Fitting a nanobody to a DUF7678 domain-containing protein

A surface that mixes aromatic rings with charged and polar groups poses a double problem. A binder has to cover the nonpolar parts closely, yet every polar group it buries loses water and needs a new partner. The site on this target, a DUF7678 domain-containing protein, was such a surface, and the binder was a nanobody (VHH). All structures and outcomes described here came from computational prediction, and none was measured in an experiment.

Target sequence: MQYEFTVKPSHFGGTWYEGNVDGYYVHARVFEEPSKFGINDGRISALMVVPKKGDGLFHALVNYDRSWDGNLPELKYRSVVENVFACFHDRDIDWAYEERKHREHMEF

Starting nanobody sequence: EVQLVESGGGLVQPGRSLTLSCAASGFTLSSADAGWYRQAPGKQRELVAAIAKYETSYADSVKGRFTISRDNAKNSIYLQMNSLRPEDTALYYCAAEPLFSGVLYWGQGTQVTVSS

The predicted pose of the binder on its target:
Amino acid sequence: MQYEFTVKPSHFGGTWYEGNVDGYYVHARVFEEPSKFGINDGRISALMVVPKKGDGLFHALVNYDRSWDGNLPELKYRSVVENVFACFHDRDIDWAYEERKHREHMEF
Amino acid sequence: EVQLVESGGGLVQPGRSLTLSCAASGFTLSSADAGWYRQAPGKQRELVAAIAKYETSYADSVKGRFTISRDNAKNSIYLQMNSLRPEDTALYYCAAEPLFSGVLYWGQGTQVTVSS
């Protein structure tokens, strides 16, 4: 794995990975099996990207909890999302699919 | 500050039903993963039911009999326990982990005893 993560158990399932990725601090909850609630139907069910360790959701640049909070990530933060995703998958994120999935979620 | 307060435990006969309640204060349950654990005498604490933003999950031993639910207006979760069995006898704990916090909060526990 290209990045060093601190690994912690999640109390309600999955595993938390925390660490520095591309100049940001990242929190990712990852399951062994993919699901429709993961990013791109993958294994990452929750993701927070913040400027530095210790920052919380108020400073989040990316916030995913089984769906995107508000909008998809701004273009400048998509590379960090992609690089975190690549740590756990053998494929790339399909952002067109994520946009359609998010749009369908918001229309309901 | 942060509190989880369980209620609804008691002594019931096998086959009967019981509803547990857990009221949270000091944080918002809709922004947390939460659930019910139980610990029977001589056993390790086990996750019984969990509720998240879009999904619920259950231990195999309670599937089809127990239902977890959340009322965001009351900042509370519930466990509906139907068709109770003696092996469901345990101290039941409400637990919650606000997302990304890394902190698990526990209630005091409420005793459920299923005996004829």

Residues were numbered sequentially along each chain, without an antibody numbering scheme. In the starting model, all three binding loops (CDR1, CDR2 and CDR3) touched the target, as did part of the framework. Each candidate carried one mutation and was compared with the running best from which it was made.

The first candidate had leucine in place of Asp33 in CDR1, and it would seem that this left predicted affinity lower. The aspartate had rested against target Phe12 and formed salt bridges with target Arg29 and Arg66. The leucine version could not be placed reliably, so its contacts were unknown. Leucine is similar in size but uncharged, and the likely cost was leaving the arginines without their partner. Asp33 stayed.

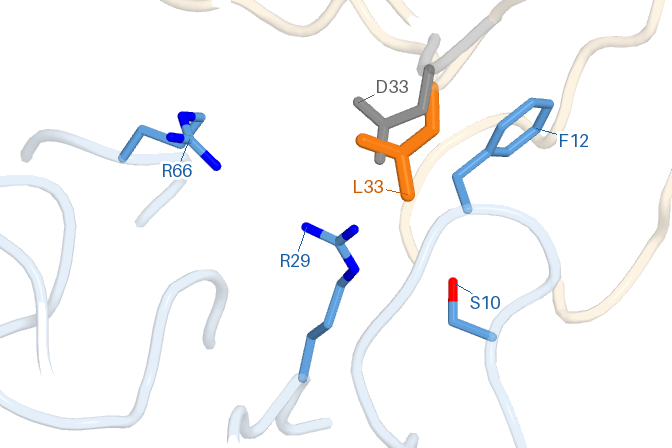
Leucine in place of binder Asp33, with the old side chain gray, the new one orange, and target Ser10, Phe12, Arg29 and Arg66 blue. The close-ups each come from a single predicted structure, whose polar contacts are dashed; the text goes by what most predictions agree on, which may be fewer bonds.

With glycine in place of Ala52 in CDR2, predicted binding was greatly improved. The alanine had only grazed target Arg66, and the glycine did the same, so these contacts did not explain the gain. Glycine permits backbone angles that are difficult for other residues, and it may have let the loop settle more comfortably. This candidate became the running best.

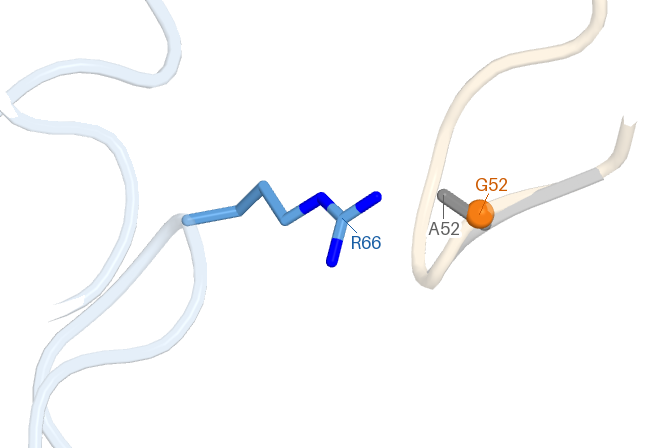
Glycine in place of binder Ala52, near target Arg66.

Introducing glycine in place of Tyr54, in the same loop, brought a steep decline in modelled binding. The tyrosine had lain against target Phe37, Arg66, Ser67 and His105, with hydrogen bonds to the latter two. No dependable arrangement of the complex emerged without it. Removing the side chain presumably took away both a broad contact surface and its polar anchoring, and Tyr54 was kept.

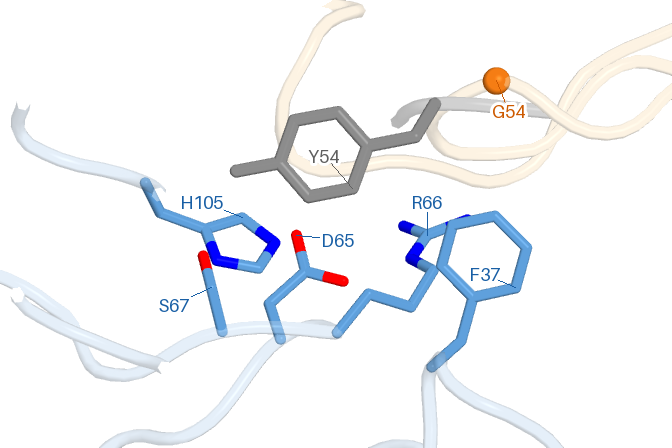
Glycine in place of binder Tyr54, with target Phe37, Arg66, Ser67 and His105.

Tyrosine in place of Phe100 in CDR3 appeared to leave computed affinity far lower. The phenylalanine had occupied a largely nonpolar pocket formed by target Trp16, His27, Ala46, Leu47, Met48 and Leu57. Tyrosine kept these neighbors and added hydrogen bonds to target Asn63 and the backbone of target Leu47 and Tyr64, while binder Glu97 lost a hydrogen bond to target Trp16. The new bonds may not have repaid the cost of burying a hydroxyl and disturbing the surroundings. The mutation was dropped.

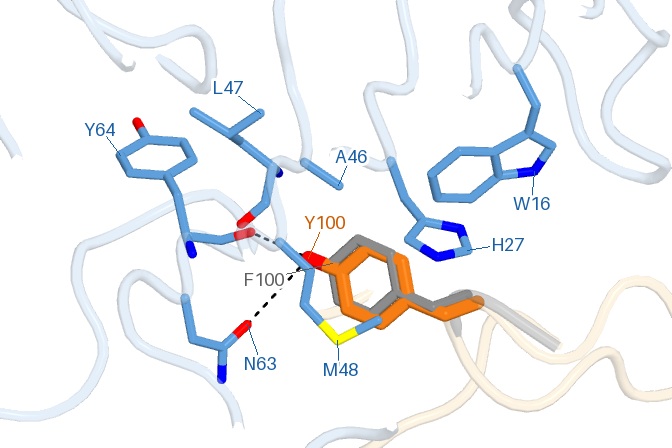
Tyrosine in place of binder Phe100, with target Trp16, His27, Leu47, Asn63 and Tyr64.

With isoleucine in place of Phe100, predicted binding was severely impaired. The model gave no trustworthy placement to compare with the ring's fit in the pocket. Isoleucine is also hydrophobic, but it is smaller and branches near the backbone, which suggested that nonpolar character alone was insufficient. The running best was unchanged.

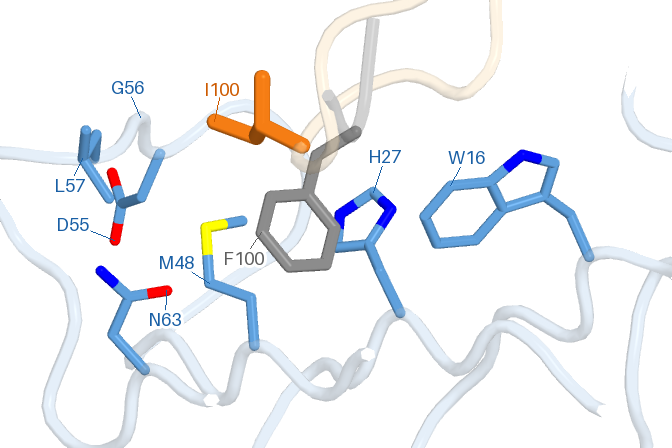
Isoleucine in place of binder Phe100, with target Trp16, His27, Met48 and Leu57.

Putting methionine in place of Leu99 in CDR3 produced no clear shift in expected binding. Both side chains lay against target Trp16 and Asp65. They are nonpolar and close in volume, and either seemed able to cover this patch. With nothing evident gained, Leu99 remained.

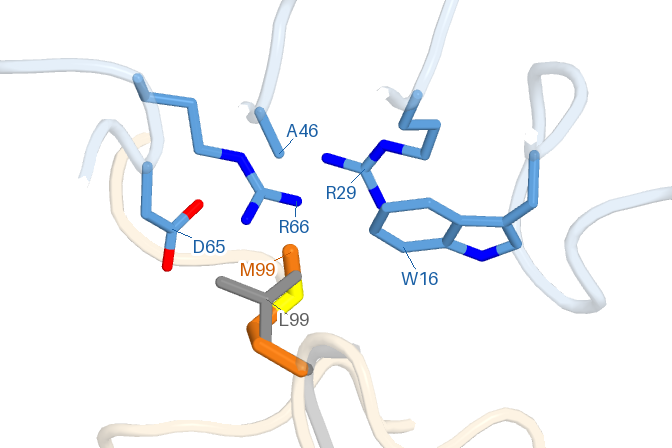
Methionine in place of binder Leu99, with target Trp16, Arg29 and Asp65.

It would seem that threonine in place of Leu104 in CDR3 left predicted affinity higher. The leucine had touched target His11 and Phe12, whereas threonine gave up Phe12 and both touched and hydrogen-bonded to His11. Elsewhere, binder Glu97 gained contact and a hydrogen bond with target Ser10, and the backbone of binder Gly102 bonded to target Lys8, although binder Tyr37 lost contact with Phe12. A small polar residue probably suited the histidine and let the loop lie closer to the neighboring strand. The running best now carried Gly52 and Thr104.

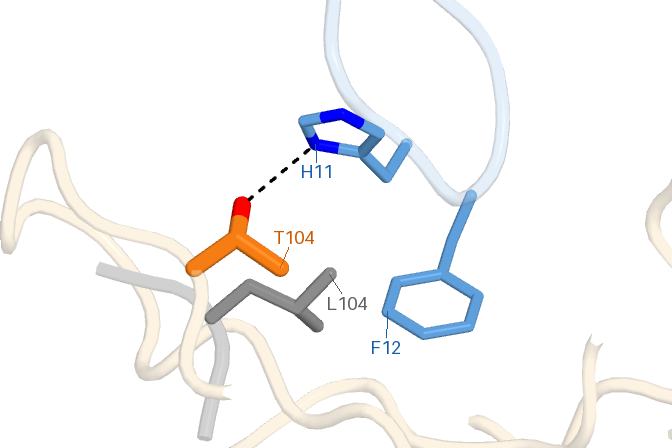
Threonine in place of binder Leu104, beside target His11 and Phe12.

With leucine in place of Glu97 in CDR3, modelled binding was badly impaired. The glutamate had hydrogen-bonded to target Ser10, Trp16 and the backbone of His11, while lying against Ser10 and Phe12. The position of the mutated nanobody was too uncertain to interpret. A leucine side chain cannot accept hydrogen bonds, so loss of this network was the probable cause, and Glu97 was retained.

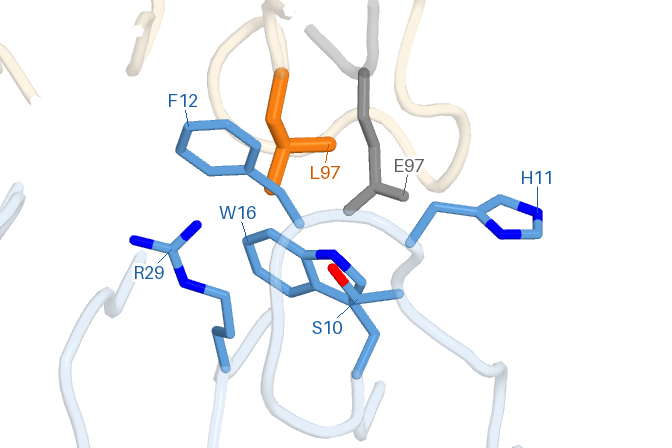
Leucine in place of binder Glu97, with target Ser10, His11, Phe12 and Trp16.

Introducing leucine in place of Ala34 in CDR1 gave a decline in predicted binding. Neither residue did more than brush target Phe12. The differences appeared in CDR2, where binder Lys53 lost its hydrogen bond to target Ser67 and binder Glu55 lost contact with target Phe37. The extra bulk may have displaced that loop without adding useful surface of its own. Ala34 stayed.

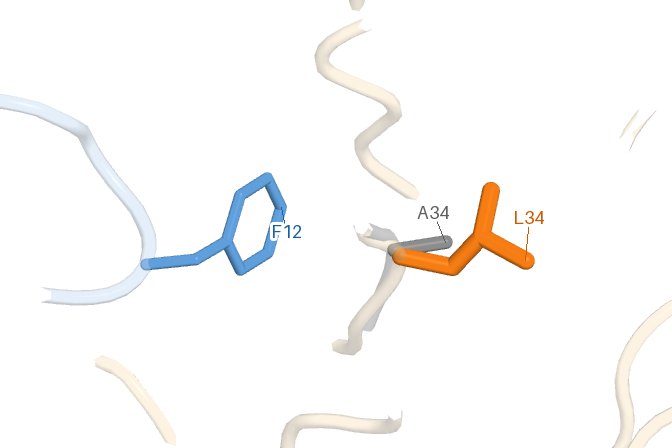
Leucine in place of binder Ala34, near target Phe12.

Leucine in place of Phe100 seemed to leave computed affinity much lower. Where the ring had reached across the pocket, leucine met only target Met48. Binder Glu55 also parted from target Phe37, and the bond between binder Gly102 and target Lys8 disappeared. Leucine branches farther from the backbone than isoleucine, but apparently it could not stand in for a broad, flat ring either. The candidate was set aside.

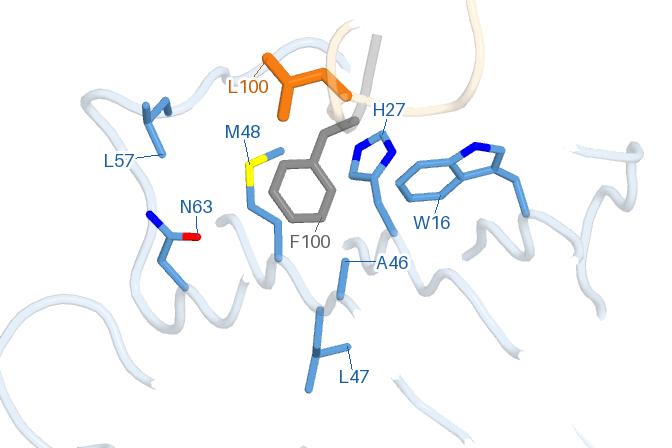
Leucine in place of binder Phe100, with target Trp16, His27, Met48 and Leu57.

With tyrosine in place of Glu55 in CDR2, expected binding was impaired. In the running best, the glutamate touched target Phe37 and formed a salt bridge with target Arg66, whereas tyrosine merely leaned on Arg66. Binder Tyr54 gained contact with target Asp65, but binder Lys53 lost its contact and backbone hydrogen bond there, and binder Asp33 lost its own bridge to Arg66. The arginine seemed better served by an acidic partner than by another ring, and Glu55 was kept.

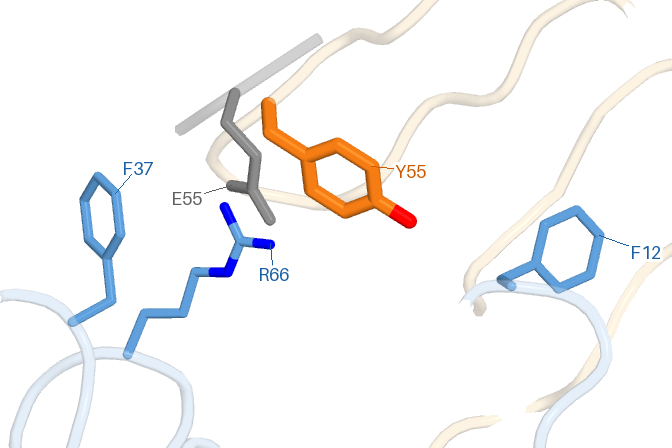
Tyrosine in place of binder Glu55, with target Phe12, Phe37 and Arg66.

Putting alanine in place of Gly35 in CDR1 led to a large decline in predicted binding. Glycine had scarcely met target Phe12, while the added methyl group pressed against it. Phe12 gained contacts with binder Ala95 and Thr104 but lost those with binder Leu47 and Ala50, and binder Glu97 no longer lay against target Ser10. The glycine had probably provided room for the ring, so that even one methyl group pushed it from its seat. Gly35 remained.

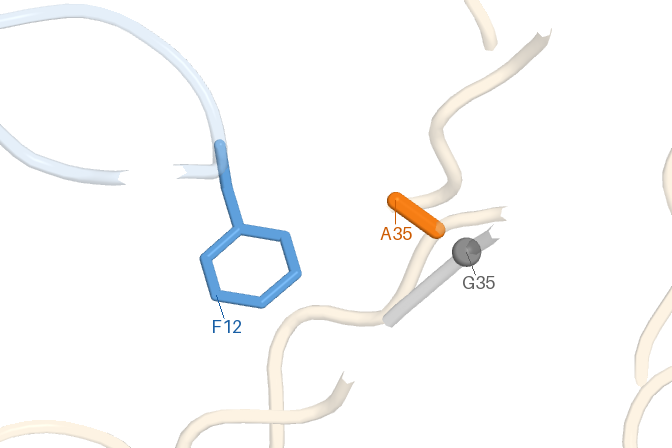
Alanine in place of binder Gly35, beside target Phe12.

It would seem that arginine in place of Phe100 left modelled affinity lower. Arginine still reached target Trp16, Met48 and Leu57, formed a salt bridge with target Asp65, and bonded through its backbone to target His27. Contact with target Ala46 and Leu47 was lost, as was that between binder Leu99 and target Trp16. Its long chain and flat, charged tip may have partly imitated the ring while finding a countercharge, which would explain a milder loss than with tyrosine, isoleucine or leucine. Phe100 was retained.

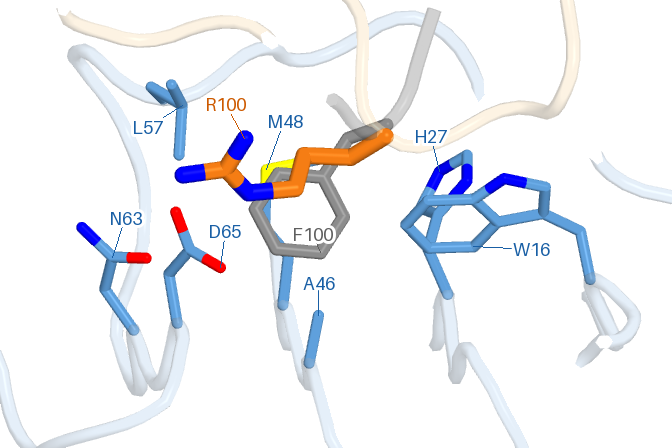
Arginine in place of binder Phe100, with target Trp16, His27, Met48, Leu57 and Asp65.

With tyrosine in place of Thr104, predicted binding was impaired. Tyrosine still touched target His11, but it exchanged the hydrogen bond to that residue for one to the backbone of target Pro9. Both side chains carry a hydroxyl, so the difference plausibly lay in reach, with the shorter threonine holding it beside the histidine. The running best kept Thr104.

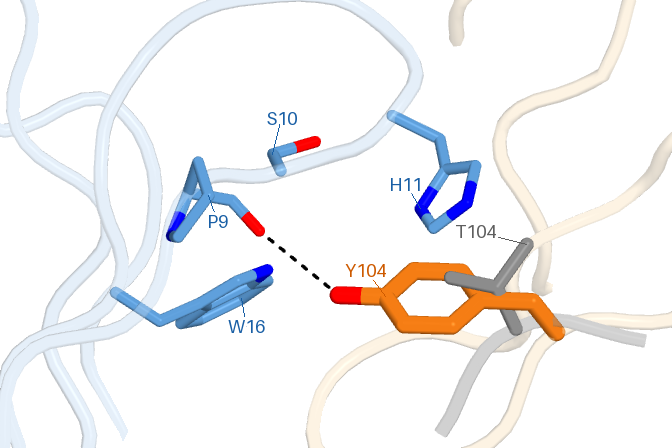
Tyrosine in place of binder Thr104, with target Pro9, Ser10 and His11.

Introducing isoleucine in place of Phe100, this time in a nanobody carrying Thr104, brought a sharp decline in computed binding. Here the contacts could be read: isoleucine touched only target Met48, and binder Glu55 lost contact with target Phe37. The resemblance to leucine supported the inference that branched aliphatic side chains left much of the pocket unfilled. The mutation was not kept.

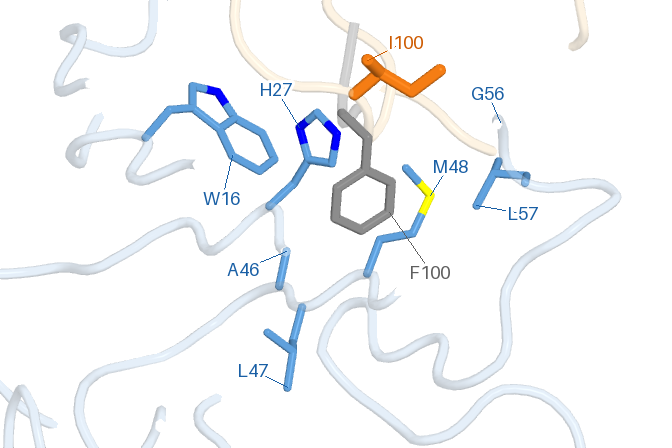
Isoleucine in place of binder Phe100, with target Trp16, Ala46, Leu47 and Met48.

Serine in place of Asp33 appeared to leave predicted affinity lower. Serine still touched target Phe12, but the salt bridges to target Arg29 and Arg66 gave way to a hydrogen bond with Arg29. Binder Lys53 also lost contact with target Asp65, and both it and binder Tyr54 lost their hydrogen bonds to target Ser67. Taken with the earlier leucine, this suggested that the position needed a negative charge, for which polarity alone was no substitute. Asp33 was kept.

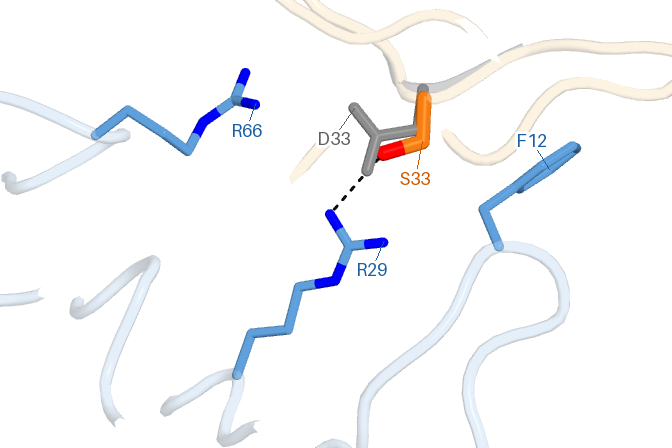
Serine in place of binder Asp33, with target Phe12, Arg29 and Arg66.

With lysine in place of Phe100, modelled binding was greatly impaired. Its backbone hydrogen-bonded to target His27, but of the ring's close packing only that with target Met48 survived. Unlike arginine, it made no salt bridge with target Asp65, so it probably brought an unpaired charge to a pocket that it filled poorly. Phe100 stayed.

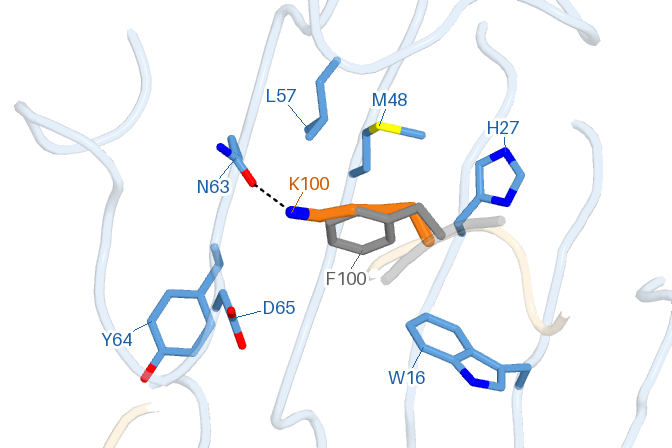
Lysine in place of binder Phe100, with target Trp16, His27, Met48 and Asp65.

The best design overall carried glycine in place of Ala52 and threonine in place of Leu104. It was predicted to bind far better than the starting nanobody, and its interface was modelled with confidence.

Final nanobody sequence: EVQLVESGGGLVQPGRSLTLSCAASGFTLSSADAGWYRQAPGKQRELVAAIGKYETSYADSVKGRFTISRDNAKNSIYLQMNSLRPEDTALYYCAAEPLFSGVTYWGQGTQVTVSS

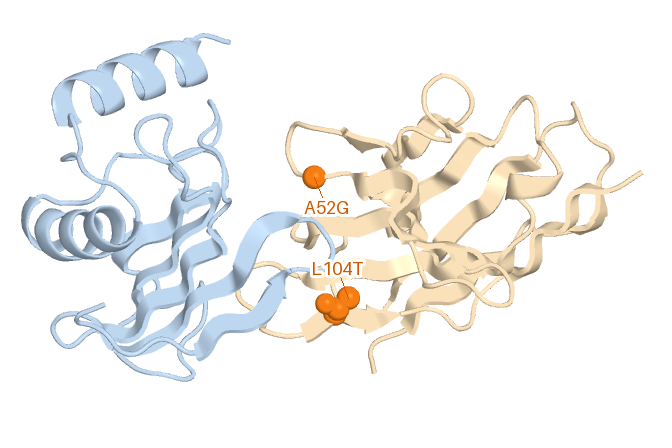
The whole final complex, with the target pale blue, the binder pale orange, and the changed binder positions, Gly52 and Thr104, as orange spheres.

The predictions favored a binder with two aromatic anchors: phenylalanine at position 100, in the pocket around target Trp16 and Met48, and tyrosine at 54, against target Phe37 and Arg66 and bonded to target Ser67 and His105. They also favored acidic side chains, with Asp33 facing target Arg29 and Arg66, Glu55 sharing Arg66, and Glu97 bonding to target Ser10, Trp16 and the backbone of His11. Small residues were preferred around target Phe12, with alanine at 34 and especially glycine at 35. Threonine at 104 suited target His11, and glycine at 52 helped for reasons the contacts did not reveal. Position 99 accepted either leucine or methionine.

By the same predictions, the things to avoid were replacing either anchor, removing the acidic charges, and adding bulk at binder positions 34, 35 or 104. Even new hydrogen bonds or a salt bridge from position 100 did not make up for the loss of a plain aromatic ring in the pocket.